# Nanobody mutations at a helical site on a PRD domain-containing protein

A leucine projects from one helix of the target, a PRD domain-containing protein from Bacillaceae, and three side chains of the starting nanobody gathered around it. The rest of the site mixes nonpolar and polar helical surface with a loop and several acidic residues.

Target sequence: MKLEEYIERLRILLEQEVITTKSYEVALEAYNELLKVLNKTEVTQAEMLFTHLPMALTRINNEYIVEGPVKEIVDEIMNSKHFAIAKSQVDIIEENWGNVLPQGEKDFLYLHYTTVLDLNL

Starting nanobody: QVQLQESGGGLVQPGGSLRLSCAASGFTFSEKDMYWVRQAPEKGLEWVSTIYAEEFFKRYKDSVKGRFTVSRDNAKNTLYLQMNSLKPEDAAQYYCATRESGGNYISYRGQGTQVTVSS

Here is the predicted structure of the unmutated complex.
């Protein structure tokens, strides 16, 4: 998925009021940060992560709490090959969001980021 | 009333293949994330693979990546595990599993099916 394709997808979600303006902006910046760390112009199989991210941020804005992945998966994620990069990307999202993200949402972001990084690095 | 029934285990030579099936009932299968876990003799329960209800997102333990494929058929309430290039280290009792709503751990599993890998 190229940046231009993602911008179009985000515009549709914003116009339909599925996501907020803040969620749009943070998600777009997160996509740019991932392209930078990959040193690429597009990301393979990024659609699940980059649909999940603006939806998660919108849930957080509405104070909606979700269950994170089961502990067995969290432990596997933390031991995965690219966890350090995934954590760095999620830390950037949290900084741009301006508030601490719920741990359950961060754990799902780690899950998605480690999966995408495995396919692109 | 969650019920999970594994099948498809058996004896196979190293490098062989097996396909495990899990019949599910007593819950809305299509809404649940599903797990494969395994237990070798005198060892703890080990997570193997997950398939999420949302978009069938999949994740694998590193030691089985590229050899195992998880899938589901929501119309048949059935979970599958295709196991290729089997190694002696894969020999275990295999269970399909799910979590209790609100739980932090995998909590429901069937009776399992035995996978044996030997020459």
């Amino acid at each position: 998925m190229k940046l231009e394709e993602y911008i179009e997808r985000l515009r549709i979600l914003l116009e339909q009021e599925v996501i907020t303006t803040k969620s749009y902006e943070v998600a777009l910046e997160a996509y740019n940060e991932l392209l930078k760390v990959l040193n690429k112009t597009e990301v393979t199989q990024a659609e699940m992560l980059f649909t999940h991210l603006p939806m998660a941020l919108t849930r957080i804005n509405n104070e909606y709490i979700v269950e994170g992945p089961v502990k067995e998966i969290v432990d596997e994620i933390m031991n995965s090959k690219h966890f350090a990069i995934a954590k760095s990307q999620v830390d950037i999202i949290e900084e741009n969001w301006g508030n601490v993200l719920p741990q359950g949402e961060k754990d799902f972001l780690y899950l998605h980021y480690t999966t995408v990084l495995d396919l692109n690095l | 009333q969650v019920q999970l029934q594994e099948s498809g285990g058996g004896l196979v030579q190293p490098g062989g293949s097996l396909r495990l099936s899990c019949a599910a009932s007593g819950f809305t299968f299509s809404e649940k994330d599903m797990y494969w876990v395994r237990q070798a003799p005198e060892k703890g329960l080990e997570w193997v693979s997950t398939i999420y209800a949302e978009e069938f997102f999949k994740r694998y333990k590193d030691s089985v990546k590229g050899r195992f494929t998880v899938s589901r058929d929501n119309a048949k309430n059935t979970l599958y595990l295709q196991m290729n290039s089997l190694k002696p280290e894969d020999a275990a009792q295999y269970y399909c599993a799910t979590r209790e709503s609100g739980g932090n751990y995998i909590s429901y599993r069937g009776q399992g099916t035995q996978v044996t890998v030997s020459s």

Both chains are numbered sequentially, without an antibody numbering scheme, which makes that leucine the target's Leu111. All mutations were in the binder. However plausible they seem, the structures and binding effects described here were computed, not measured.

## R59L and G103E

Together, R59L and G103E were predicted to weaken binding. In CDR2, the binder's Arg59 had rested on target Leu111 and hydrogen-bonded to Thr114 and Thr115, while Gly103 in CDR3 had only grazed target Glu67. The mutant could not be placed reliably. Leucine cannot make those side-chain hydrogen bonds, and the new glutamate may have repelled Glu67. The starting nanobody remained the working design.

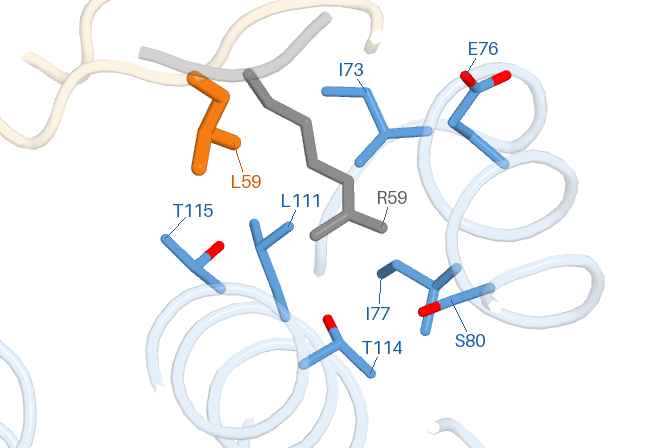
R59L is shown with the old side chain in gray, the new one in orange and target residues, including Leu111, Thr114 and Thr115, in blue. In every panel, a dashed line is a polar contact in that particular model; the text follows the consensus of the predictions, so the two can differ.

## E55I and N104E

The mutant with E55I and N104E was less likely to bind, by the model, and was dropped. Binder Glu55 had brushed target Met48, and binder Asn104 had shared a backbone hydrogen bond with target Lys71. With no dependable structure for the mutant, these contacts did not explain the decline.

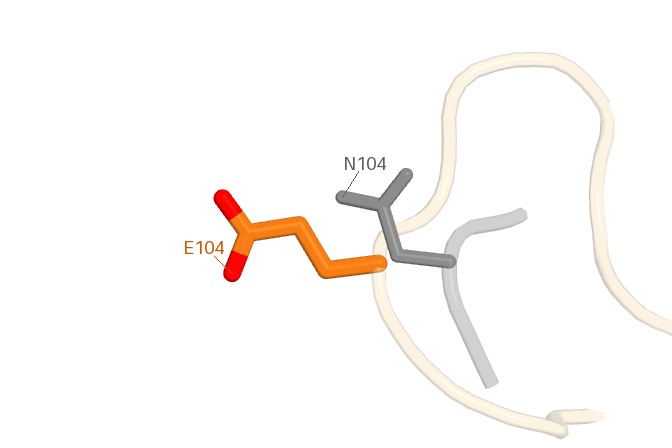
The N104E site is shown, with no target residue near enough to draw.

## Y52F and F56N

Y52F with F56N was predicted to strengthen binding greatly. In CDR2, Phe52 kept the tyrosine's contacts with target Phe108 and Leu111 and also reached Ile73. Binder position 56 made no lasting contact before or after. In CDR3, Tyr105 gained packing against target Glu72, while Gly102 lost its backbone hydrogen bond to target Glu67.

Removing a hydroxyl may have suited this nonpolar patch, since burying a polar group without a partner is costly, but neither mutation was tested alone. Both entered the working design.

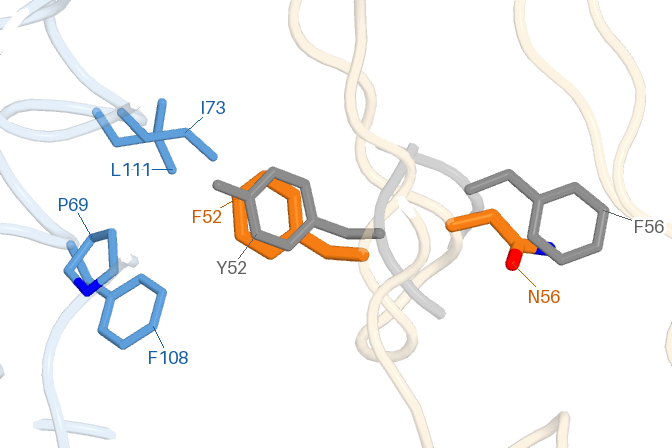
Y52F and F56N are shown with target Pro69, Ile73, Phe108 and Leu111.

## F52M and R99L

Combining F52M and R99L was predicted to be very harmful. Arg99 in CDR3 had held the target's loop through a salt bridge to Glu67, a hydrogen bond to the Gly68 backbone and packing on Val70. Leucine offers neither polar interaction, and methionine at binder position 52 replaced a flat ring with a flexible chain. Either could have mattered, as no reliable complex emerged. Neither was kept.

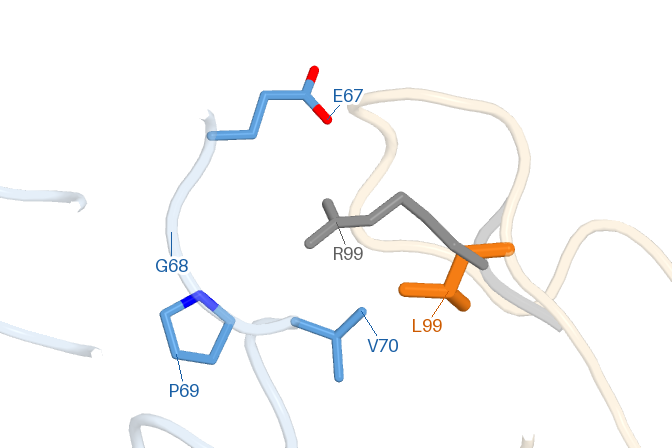
R99L is shown by target Glu67, Gly68 and Val70, with the mutant laid onto the earlier design's pose.

## R59K

R59K alone made the nanobody much less likely to bind, by the model. In the working design, binder Arg59 formed a salt bridge with target Glu76 and hydrogen-bonded to the Leu111 backbone, Thr114 and Thr115. Lysine kept the threonine bonds and the packing on Leu111, but lost the salt bridge and the backbone bond.

Binder Lys61 paired with target Glu76 instead, while binder Asp62 came near the like-charged target Asp118. Arginine's broad guanidinium group probably joined more partners than a single amine could, and it stayed.

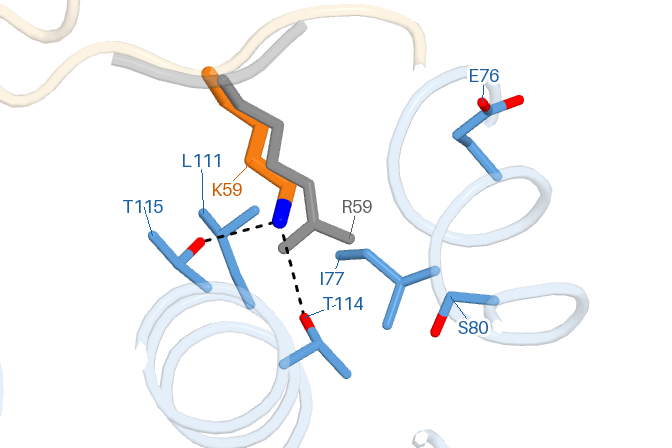
R59K is shown among target Glu76, Leu111, Thr114 and Thr115.

## E55M and Y105L

The pair E55M and Y105L was predicted to be helpful. Binder Glu55 had packed only against target Met48, whereas methionine spread across Met48, Thr51 and His52. In CDR3, Leu105 gave up the tyrosine's contacts with target Lys71 and Glu72 and merely skimmed Val70. Binder Ile106 lost its backbone hydrogen bond to Glu72, though framework Trp47 gained packing there.

The wider reach of an uncharged side chain at position 55 may have outweighed the CDR3 losses, but the two effects were not separated. Both mutations were carried forward.

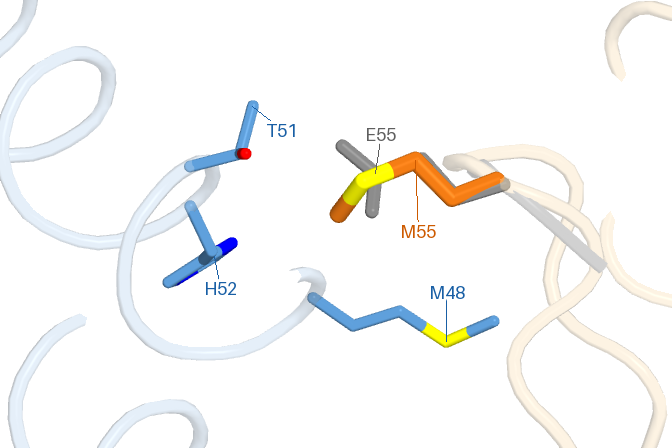
E55M is shown beside target Met48, Thr51 and His52.

## T50I and I106L

T50I with I106L was predicted to weaken binding sharply and was set aside. Binder position 50 touched target Ile73 with either side chain. Binder Ile106 had lain against target Val70 and Glu72, but leucine scarcely reached Val70, and the backbone bond between binder Asn104 and target Lys71 disappeared. Isoleucine's branching may fit position 106 better, although T50I could share the blame.

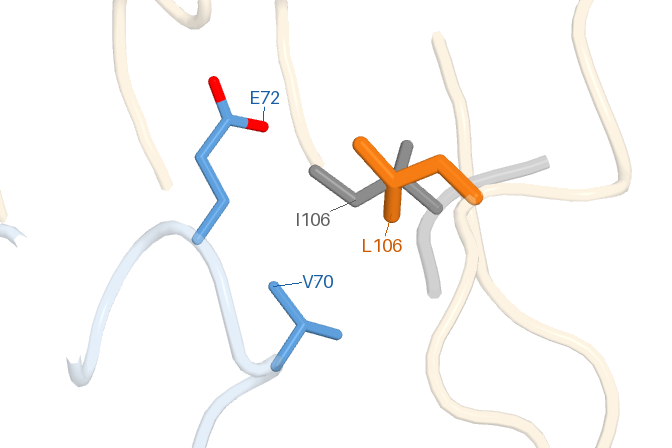
I106L is shown with target Val70 and Glu72.

## M55L and R99I

By the model, M55L plus R99I left the nanobody far less likely to bind. No trustworthy pose was obtained. Isoleucine could not reproduce the arginine's bonds to target Glu67 and Gly68, and leucine may have been too short to cover target Met48, Thr51 and His52. The working design was unchanged.

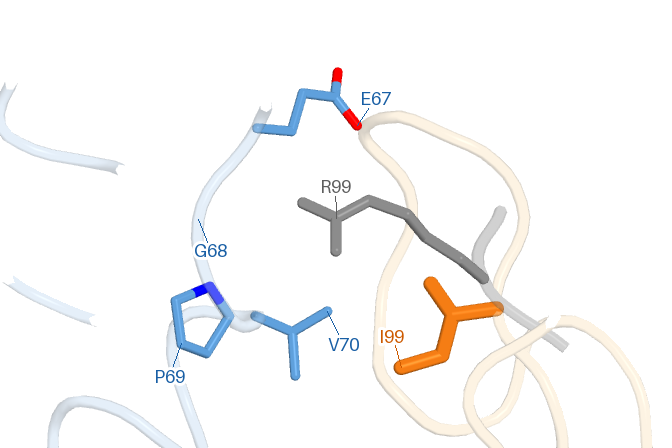
R99I is shown near the target loop from Glu67 to Val70.

## N104W

The single mutation N104W was predicted to be harmful. Tryptophan kept this CDR3 position's backbone hydrogen bond with target Lys71 and added packing against it, while binder Arg99 lost its packing on target Glu67. The contacts gave no clear reason for the result, but added bulk brought no net benefit, and asparagine was retained.

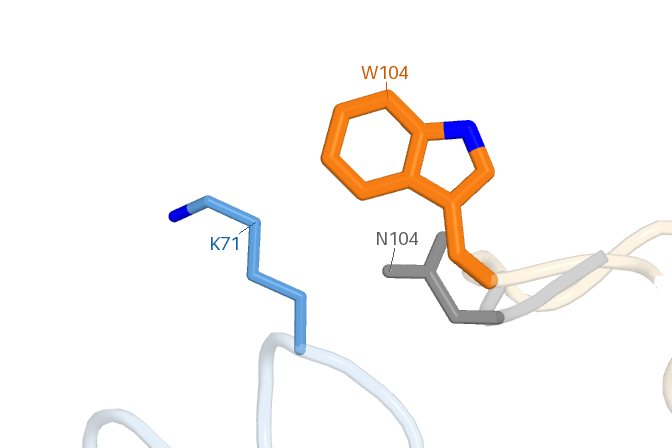
N104W is shown next to target Lys71.

## M55E and R59S

M55E and R59S together were predicted to weaken binding severely. The first restored glutamate where methionine had covered target Met48, Thr51 and His52. The second left a serine presumably too short to link target Glu76 with Leu111, Thr114 and Thr115. The model found no convincing placement, and the pair was discarded.

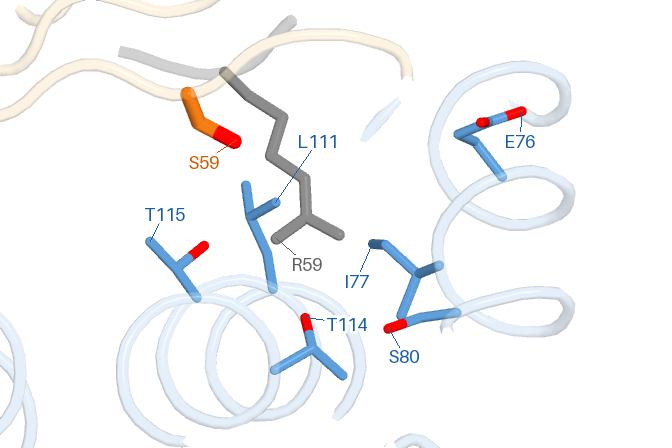
R59S is shown with target Glu76, Leu111, Thr114 and Thr115.

## L105H

With L105H, the nanobody was more likely to bind, by the model. Where leucine had hardly met target Val70, histidine packed against Lys71 and Glu72 and hydrogen-bonded to Glu72. Binder Ile106 also recovered its backbone bond to Glu72, although binder Trp47 lost contact with that residue. A compact polar ring appeared to suit this charged surface better than an aliphatic side chain. His105 joined the working design.

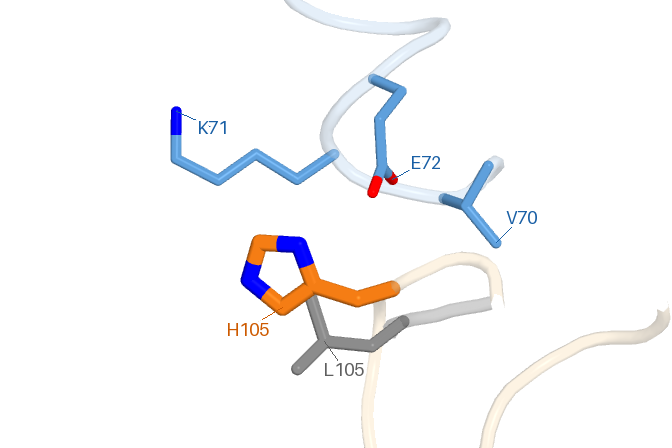
L105H is shown alongside target Val70, Lys71 and Glu72.

## Y35I and R99A

Y35I combined with R99A was predicted to be highly harmful and was not adopted. Tyr35 in CDR1 had touched target Val70 and Ile73, but isoleucine reached only Val70. Alanine at binder position 99 lost the bonds to target Glu67 and Gly68. The nanobody shifted, and CDR2 lost packing on target Phe108, Thr51 and His52, suggesting that the hold on the loop helped to align the rest of the interface.

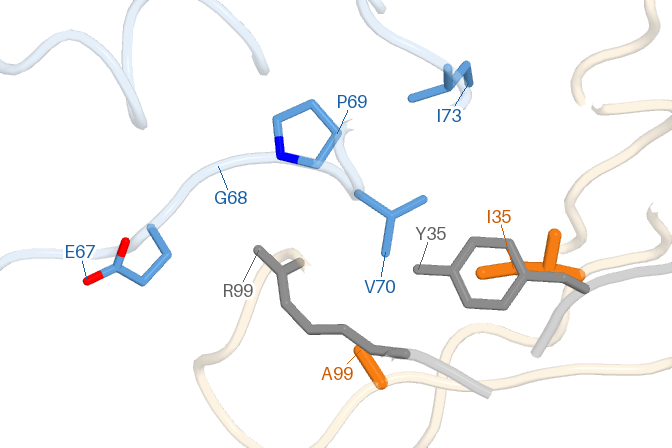
R99A and Y35I are shown with target Glu67, Gly68, Val70 and Ile73.

## F57Y

On its own, F57Y was predicted to weaken binding greatly. Phe57 in CDR2 had nestled among target Met48, Leu111, His112 and Thr115. Tyrosine gained a hydrogen bond to His112 but left Met48. Binder Phe52 also parted from target Phe108, and binder Glu54 lost its hydrogen bond and packing with target His52. Accommodating the hydroxyl seems to have disturbed CDR2 more than one new bond could repay, so phenylalanine stayed.

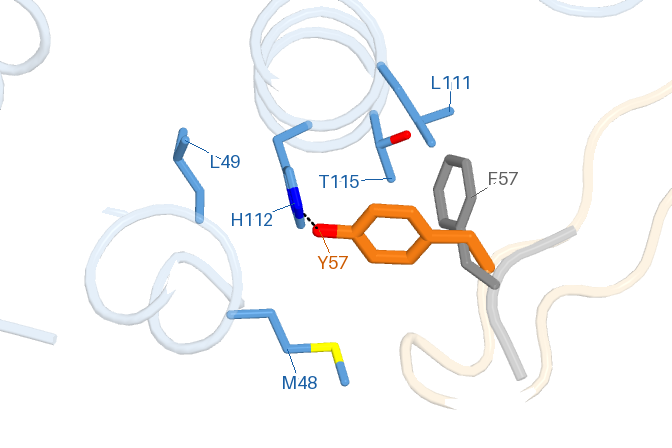
F57Y is shown among target Met48, Leu111, His112 and Thr115, with the old binder laid onto the new pose.

## N104D

N104D was predicted to be harmless, though it offered no gain. Aspartate preserved the hydrogen bond with target Lys71, as might be expected when similarly sized side chains are exchanged at a contact between backbones. The working design kept Asn104.

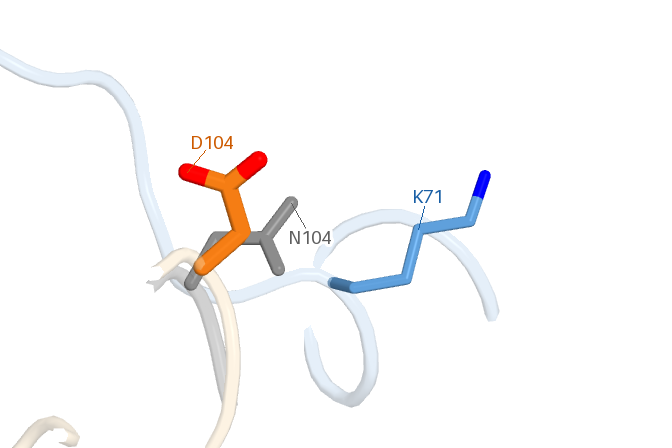
N104D is shown beside target Lys71.

## F57S and R99Y

The mutant carrying F57S and R99Y was much less likely to bind, by the model. Of the phenylalanine's target partners, serine retained only Met48. Tyrosine at binder position 99 lay on target Val70 without bonding to Glu67 or Gly68, and binder Arg59 lost its salt bridge to target Glu76. Losses in both packing and charge pairing probably contributed, and the mutant was dropped.

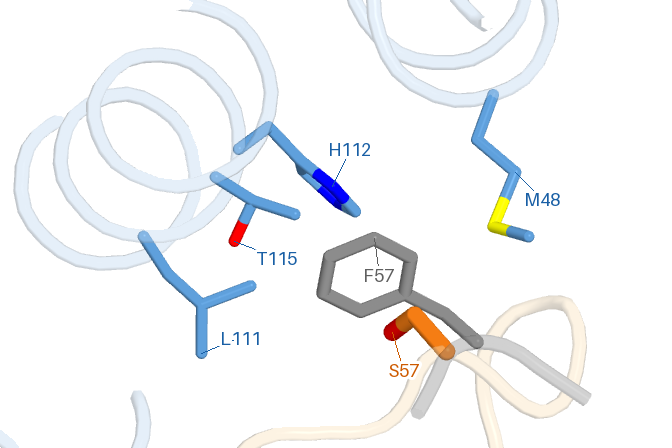
F57S is shown with target Met48, Leu111, His112 and Thr115.

## T50W and R59I

Pairing T50W with R59I was predicted to be very harmful. Binder Thr50 had sat against target Ile73, where tryptophan may have been too large, and isoleucine at binder position 59 could supply none of the arginine's polar bonds. Without a credible pose, both explanations remained tentative. Neither mutation was kept.

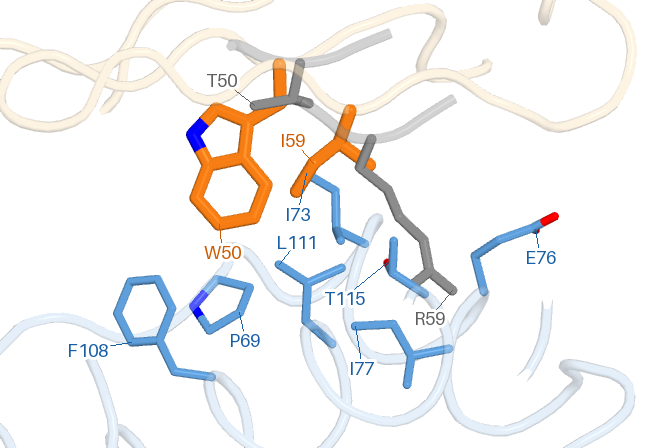
R59I and T50W are shown near target Ile73, Glu76, Phe108 and Leu111.

## Y35W and F57L

Y35W and F57L were jointly predicted to weaken binding substantially and were rejected. One enlarged the ring facing target Val70 and Ile73, while the other removed the ring among target Met48, Leu111, His112 and Thr115. Crowding at the first site or underfilling at the second was possible, but the modelled complex was too uncertain to tell.

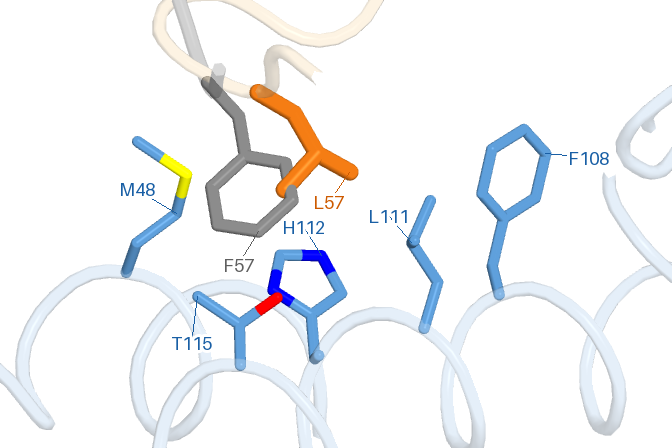
F57L is shown with target Met48, Phe108, Leu111, His112 and Thr115.

## F57Y and R99A

F57Y with R99A made binding far less likely, by the model. Binder Tyr57 touched target His112 and Thr115 but no longer Met48 or Leu111, and binder Ala99 had no persistent target contact. F57Y had already fared badly alone, so the alanine's share was unclear. The working design stood.

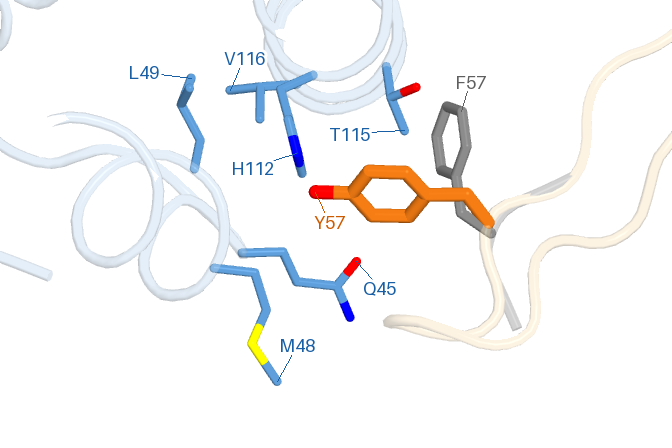
F57Y is shown near target Met48, His112 and Thr115, with the old binder laid onto the new pose.

## F57L and R99N

The combination of F57L and R99N was predicted to be strongly harmful. Binder Leu57 kept target Leu111 and His112 but missed Met48 and Thr115. Binder Asn99 retained only the packing on target Val70, consistent with a side chain that lacks arginine's length and charge. Neither mutation was carried forward.

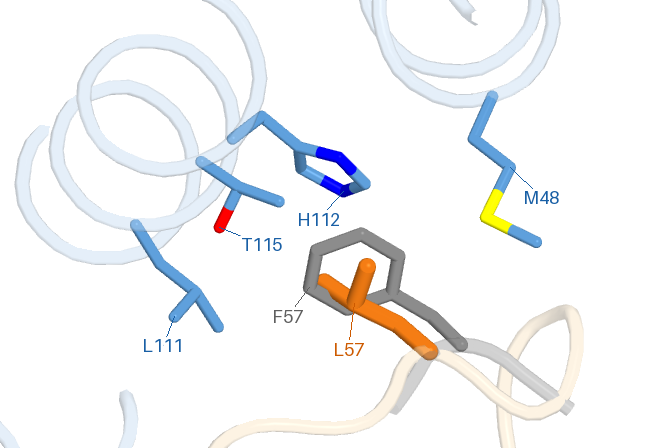
F57L is shown among target Met48, Leu111, His112 and Thr115.

## The design with Y52F, E55M, F56N and Y105H

The best design of the series carried Y52F, E55M, F56N and Y105H, the last reached by way of leucine. It was far more likely to bind than the starting nanobody, by the model, and its interface was predicted with confidence.

Final nanobody: QVQLQESGGGLVQPGGSLRLSCAASGFTFSEKDMYWVRQAPEKGLEWVSTIFAEMNFKRYKDSVKGRFTVSRDNAKNTLYLQMNSLKPEDAAQYYCATRESGGNHISYRGQGTQVTVSS

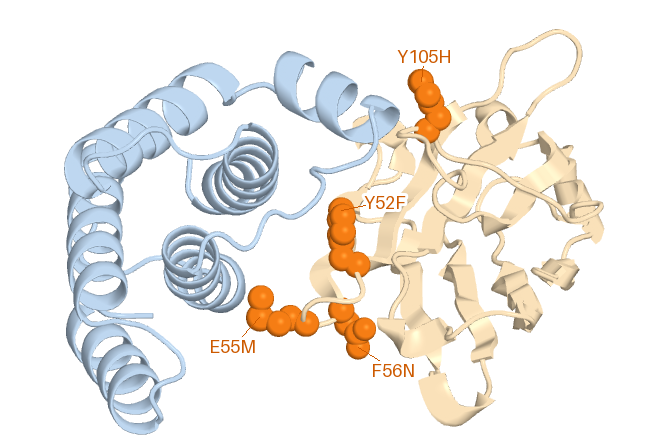
The final complex is shown with the target in pale blue, the binder in pale orange and the side chains that differ from the start as orange spheres.

## What this target wants from a binder

Around the target's Leu111, the predictions favor nonpolar side chains from CDR2. Binder Phe57, lying among target Met48, Leu111, His112 and Thr115, has the firmest support, since even an added hydroxyl was costly. The binder's Phe52 covers target Phe108 and Leu111, and its Met55 covers target Met48, Thr51 and His52, though each arrived with a second mutation.

The predictions also favor two binder arginines. Arg59 ties target Glu76 to Leu111, Thr114 and Thr115, and lysine was no substitute. Arg99 holds the target loop at Glu67, Gly68 and Val70. Every mutant lacking it fared much worse, although each also carried another change. Along target Lys71 and Glu72, the model prefers histidine to leucine at binder position 105, flanked by backbone hydrogen bonds from Asn104 and Ile106. Aspartate is tolerated at position 104.

By the model, the changes to avoid are replacing either arginine or Phe57, and putting tryptophan at position 104. On weaker evidence from paired mutations, it also favors keeping the binder's Tyr35, Thr50 and Ile106, which together cover the target's Val70 and Ile73.